Substitutions in an antibody Fv designed against FlbD

The target was the flagellar protein FlbD from Bacillota, or possibly one domain of it. The site combined an exposed strand and its adjoining loops with a nearby helix, presenting hydrophobic side chains among several glutamates. All structures and binding outcomes described here were computed, and none was measured.

Target sequence: MVELTNMNGVAFVLNSNLIETIELIPETKVTTTTGKYFLVKEKPEEIVQKVIVYNRKIFQNVIRTL

Starting Fv: VH: EVQLVESGGGLVQPDGSLRLSCAVSGYSISSSNRLNWIRQTPGKGLEWVASVYTDDNKEYNPSVKGRITISRDGSKNTFYLQMNSLRAEDTAVYYCAKLLGIKIGQPENVWGQGTLVTVSS VL: DIQLTQSPSSLSASVGDRVTITCRASKSITKNDANFLNWYQQKPGRAPKLLIYANIVLLSGVPSRFSGSGSGTHFTLTISSLQPEDFATYYCQQHYYYPYTFGQGTKVEIK

Numbering is sequential along each chain. Binder residues are marked VH or VL, and unmarked residues belong to the target. In the starting model, VH lay along the stretch from Ile19 to Glu27, while VL covered the helix around Glu45 and Glu46. Each variant was compared with the reference, the best design up to that point, and its substitutions were carried forward only if it became the new reference.

VH Gly101Lys with VL Tyr53Leu gave what was likely a far poorer binder than the reference. VH Gly101, in CDR-H3, had only grazed Ile22 and Glu23, while the framework residue VL Tyr53 had rested against Glu45. The variant could not be placed reliably on the target. Either a charge near hydrophobic Ile22 or the loss of the aromatic ring may have been responsible.

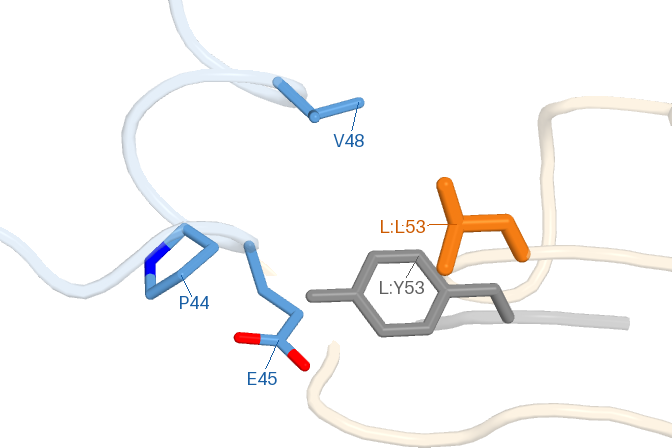
VL Tyr53Leu beside Pro44, Glu45 and Val48, with the old side chain in gray, the new one in orange and target residues in blue. Each close-up shows one of several predicted models, with close polar atoms joined by dashes; the text counts only contacts that most of the models share.

The predicted outcome of VH Ser32Gly was no real change in binding. This CDR-H1 serine had brushed Glu23, and glycine brushed both Glu23 and Ile25, while VH Ile104 lost its packing against Ile22. The serine hydroxyl appeared to contribute little, and the reference was unchanged.

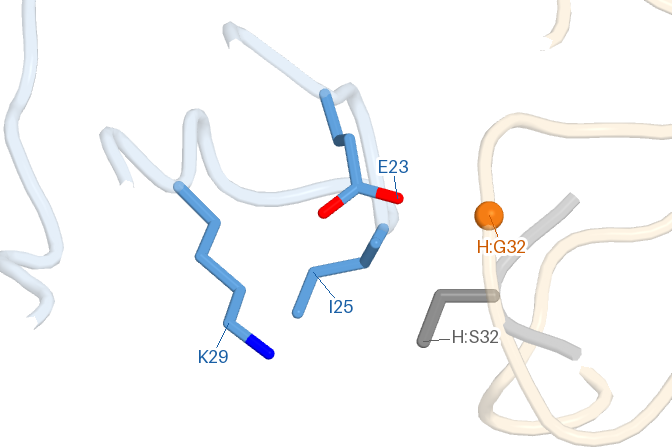
VH Ser32Gly with Glu23, Ile25 and Lys29.

Predicted affinity following VH Ile102Lys was lower. This CDR-H3 residue had formed a main-chain hydrogen bond with Ile22, and the variant had no dependable binding mode. Lysine has the same backbone groups, so the loss suggested a role for the side chain: β-branched isoleucine favors an extended backbone and suits a nonpolar neighbor.

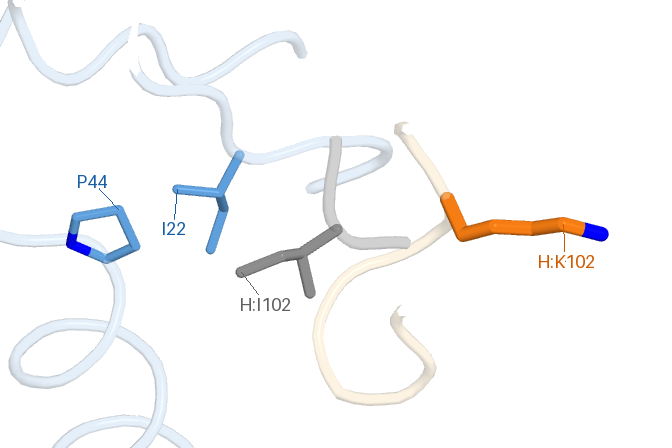
VH Ile102Lys overlaid on the earlier pose, with Ile22 and Pro44.

VH Ile104Thr with VL Tyr53Asn greatly weakened modelled binding and left the orientation of the Fv uncertain. VH Ile104, in CDR-H3, had nestled against Ile19 and Ile22, and VL Tyr53 against Glu45. Both replacements were smaller and more polar, and either could have given up useful buried surface.

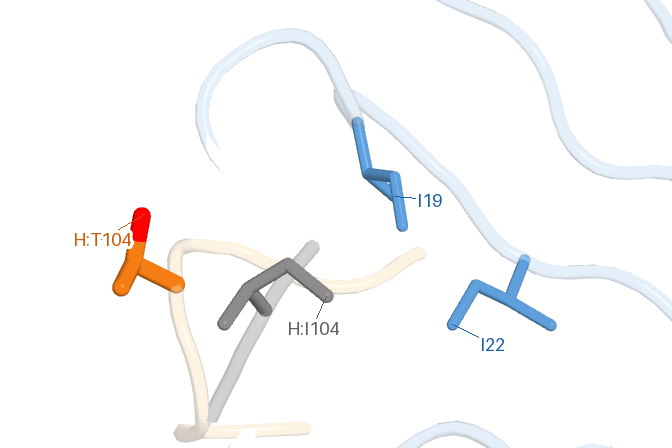
VH Ile104Thr overlaid on the earlier pose, with Ile19 and Ile22.

VH Gly101Val with VL Tyr53Ile was likely a much poorer binder, again without a reliable model of the complex. Branched aliphatic side chains replaced the glycine near Ile22 and Glu23 and the ring against Glu45. Leucine, asparagine and isoleucine at VL position 53 had now all accompanied large predicted losses. This suggested that the tyrosine mattered, although it was never replaced alone.

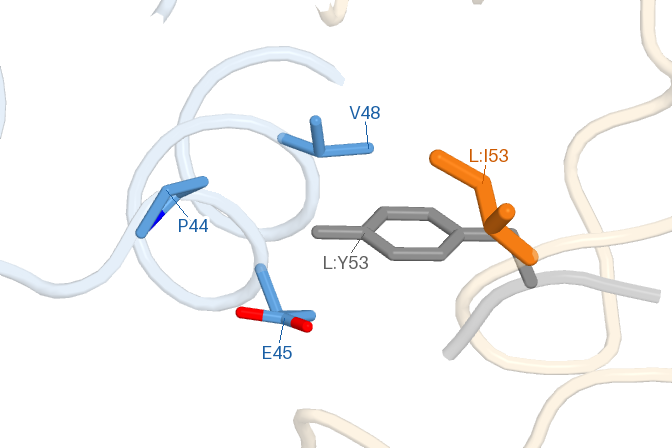
VL Tyr53Ile with Pro44, Glu45 and Val48.

The computed outcome of VH Asp55Glu with VL Lys31Asp was a large loss of binding. VH Asp55, in CDR-H2, had sat close to the like-charged Glu27, and VL Lys31, in CDR-L1, had lain against Glu46. No convincing complex emerged. The pair kept one acid near Glu27 and introduced another near Glu46, making repulsion a plausible cause.

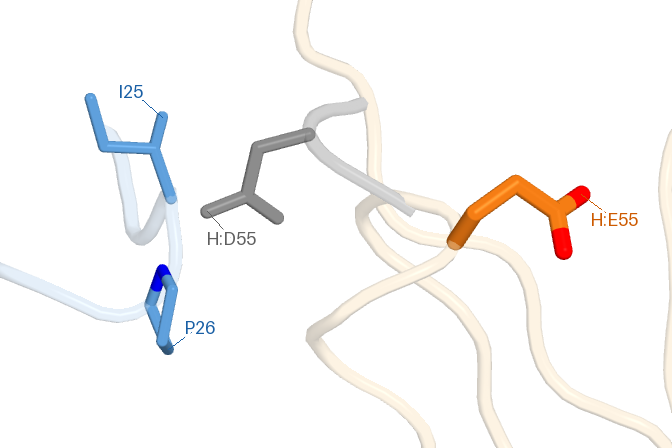
VH Asp55Glu overlaid on the earlier pose, with Ile25 and Pro26.

Predicted affinity following VH Lys103Arg with VL Ala34Arg was far lower, and the binding mode was unresolved. VH Lys103, in CDR-H3, had made only marginal contact with Glu20, whereas VL Ala34, in CDR-L1, had fitted against Glu45 and Glu46. Arginine complements these acids in charge, but it may have been too bulky for the space held by alanine. The two effects were not separated.

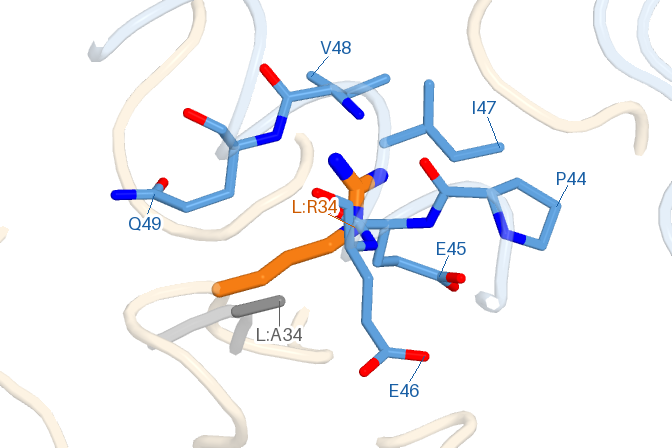
VL Ala34Arg overlaid on the earlier pose, with the helix from Pro44 to Gln49.

VH Ser32Thr with VL Asn32Pro sharply weakened predicted binding, leaving no trustworthy placement. VH Ser32 had been peripheral to Glu23, but VL Asn32, in CDR-L1, had hydrogen-bonded to Glu46. Proline cannot donate a hydrogen bond and restricts the backbone, so it was the more likely cause, though threonine could not be excluded.

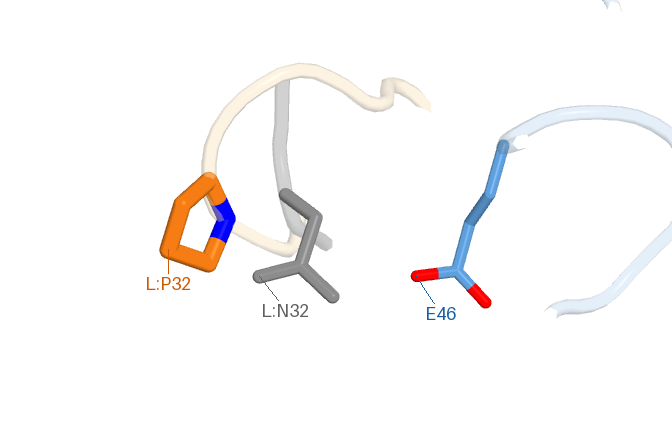
VL Asn32Pro with Glu46.

VH Tyr53Asp with VL Phe36Trp was likely far inferior to the reference as a binder, and its position on the target was uncertain. VH Tyr53, in CDR-H2, had covered Leu24, Ile25 and Pro26, a nonpolar surface poorly suited to aspartate. VL Phe36, in CDR-L1, had lain across Lys43, Glu45 and Glu46, where the larger indole may not have fitted.

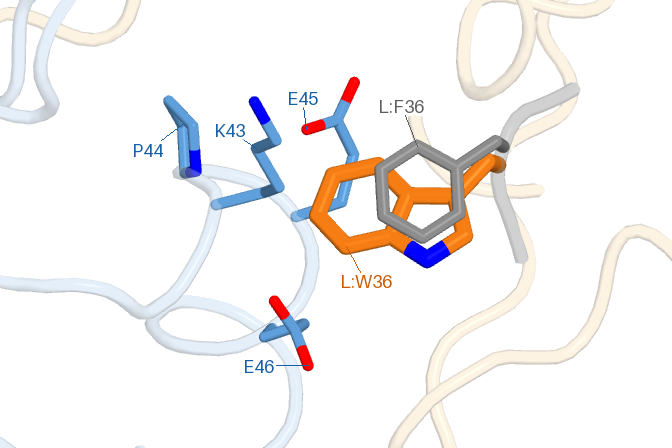
VL Phe36Trp overlaid on the earlier pose, with Lys43, Pro44, Glu45 and Glu46.

The predicted outcome of VH Ser32Gly with VH Gly105Phe was a gain in binding, and this variant became the reference. VH Gly105, in CDR-H3, had made no consistent contact, whereas phenylalanine reached Val51 on the helix. VH Gly32 lightly touched Glu23, Leu24 and Ile25, and VH Asn33 gained a hydrogen bond to the Leu24 backbone. Because VH Ser32Gly alone had been neutral, the new hydrophobic contact was the more probable source of the gain.

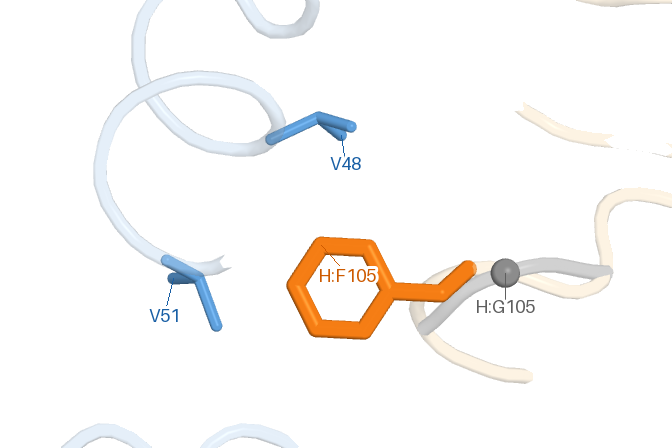
VH Gly105Phe with Val48 and Val51.

Modelled affinity following VH Gly101Asp with VL Lys31Ala was much lower. In the new reference, VH Gly101 skimmed Thr21, Ile22 and Glu23, and VL Lys31 only just reached Glu46. The variant adopted no reliable orientation. Adding an acid near Glu23 and removing a positive charge near Glu46 could each have been unfavorable at this acidic site.

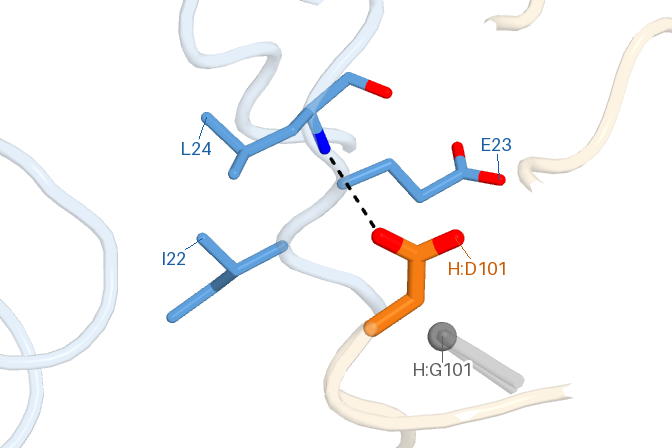
VH Gly101Asp with Ile22, Glu23 and Leu24.

VL Lys31Arg with VL Ala54Gly weakened predicted binding. Arginine turned the faint contact with Glu46 into a salt bridge, but glycine in CDR-L2 lost the packing that alanine had provided against Glu45. An exposed salt bridge is often worth little, and this one may not have offset the missing methyl group and added flexibility.

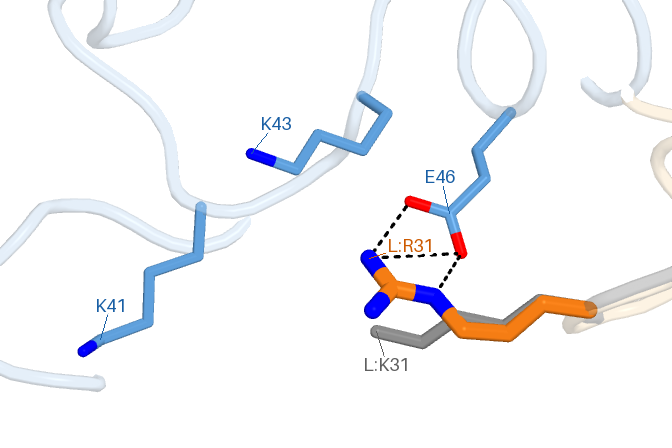
VL Lys31Arg with Lys41, Lys43 and Glu46.

VH Phe105Gln was likely a poorer binder than the reference. The ring had rested on Val51, whereas glutamine, like the original glycine, held no stable contact with the target. This single substitution supported the inference that a large nonpolar side chain suited the position.

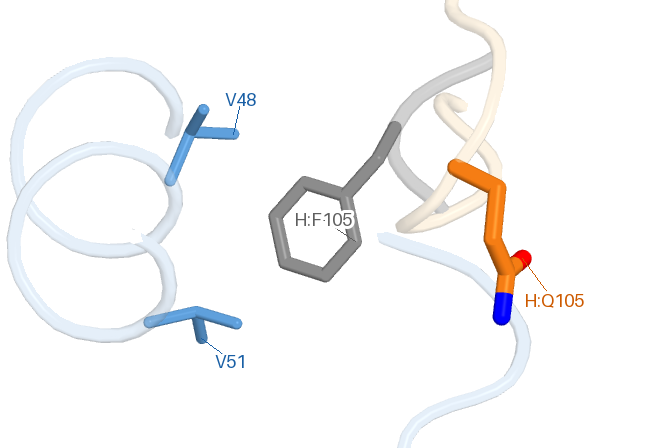
VH Phe105Gln with Val48 and Val51.

The computed outcome of VH Gly101Ile with VL His95Thr was a gain in binding, and both were carried forward. Isoleucine made light contact with Thr21 and Ile22 but no longer with Glu23. Threonine, in CDR-L3, kept the hydrogen bond to Glu45 without the packing that histidine had supplied, and VH Asn33 lost its bond to Leu24. These contacts did not explain the gain, and neither substitution was isolated. VH position 101 could evidently accept a branched side chain, which further implicated VL Tyr53Ile in the earlier variant containing VH Gly101Val.

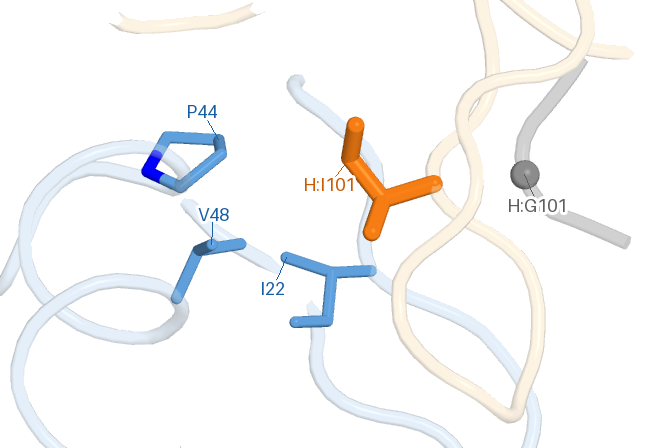
VH Gly101Ile with Ile22, Pro44 and Val48, with the old binder overlaid on the new pose.

Predicted affinity following VH Asn57Tyr was higher, and the substitution was retained. The CDR-H2 asparagine had by then only grazed Pro26, whereas tyrosine packed against it, as aromatic rings readily do with proline. VH Thr54 also gained packing against Ile25, and VH Phe105 against Ile52, so the benefit may have extended beyond the substituted residue.

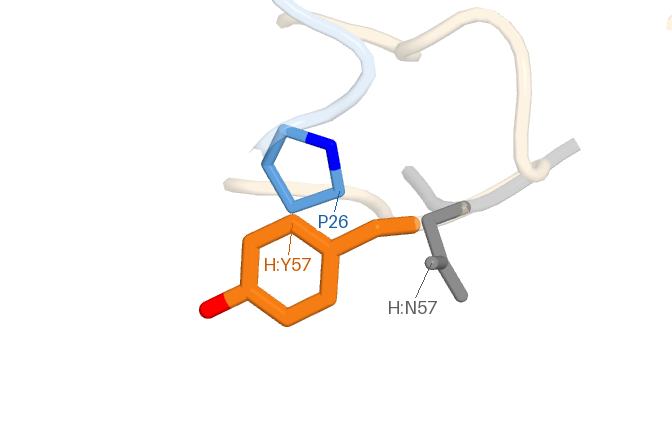
VH Asn57Tyr with Pro26.

This last variant was the best overall. It combined VH Ser32Gly, VH Asn57Tyr, VH Gly101Ile, VH Gly105Phe and VL His95Thr, and was predicted to bind far better than the starting Fv, although confidence in its interface was only moderate.

Final Fv: VH: EVQLVESGGGLVQPDGSLRLSCAVSGYSISSGNRLNWIRQTPGKGLEWVASVYTDDYKEYNPSVKGRITISRDGSKNTFYLQMNSLRAEDTAVYYCAKLLIIKIFQPENVWGQGTLVTVSS VL: DIQLTQSPSSLSASVGDRVTITCRASKSITKNDANFLNWYQQKPGRAPKLLIYANIVLLSGVPSRFSGSGSGTHFTLTISSLQPEDFATYYCQQTYYYPYTFGQGTKVEIK

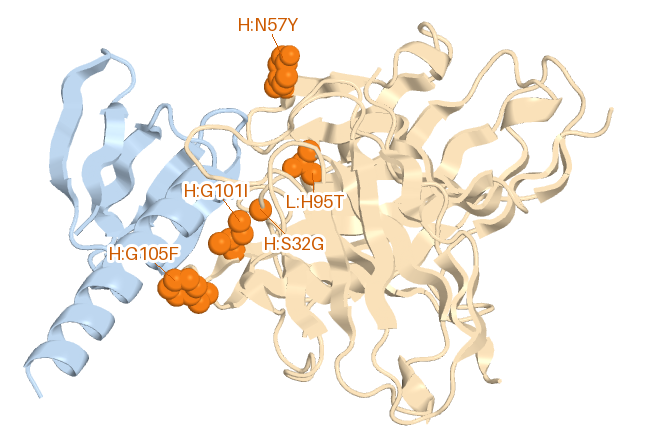
The final complex, with the target in pale blue, the binder in pale orange and side chains differing from the start as orange spheres.

Overall, the predictions favored a hydrophobic CDR-H3 bridging the strand and the helix. In the final model, VH Ile101 and VH Lys103 made main-chain hydrogen bonds to Ile22 and Glu20. VH Ile104 packed among Ile19, Ile22, Ile47, Val48 and Val51, VH Phe105 covered Val51 and Ile52, and VL Ile56 also met Ile52. Aromatic rings at VH positions 53 and 57 suited the surface from Leu24 to Pro26. Around Glu45 and Glu46, the favored arrangement used neutral hydrogen-bond donors at VL Asn32 and VL Thr95, small side chains at VL Ala34 and VL Ala54, and rings at VL Phe36 and VL Tyr53.

The clearest changes to avoid, each tested alone, were lysine at VH position 102 and glutamine at VH position 105. Paired substitutions argued less directly against adding acids near the target's glutamates, making VH Ile104 polar, replacing VL Tyr53 or VL Asn32, and enlarging VL Ala34 or VL Phe36. No variant that added positive charge improved predicted binding, so close nonpolar packing appeared to serve this acidic site better than charge complementarity.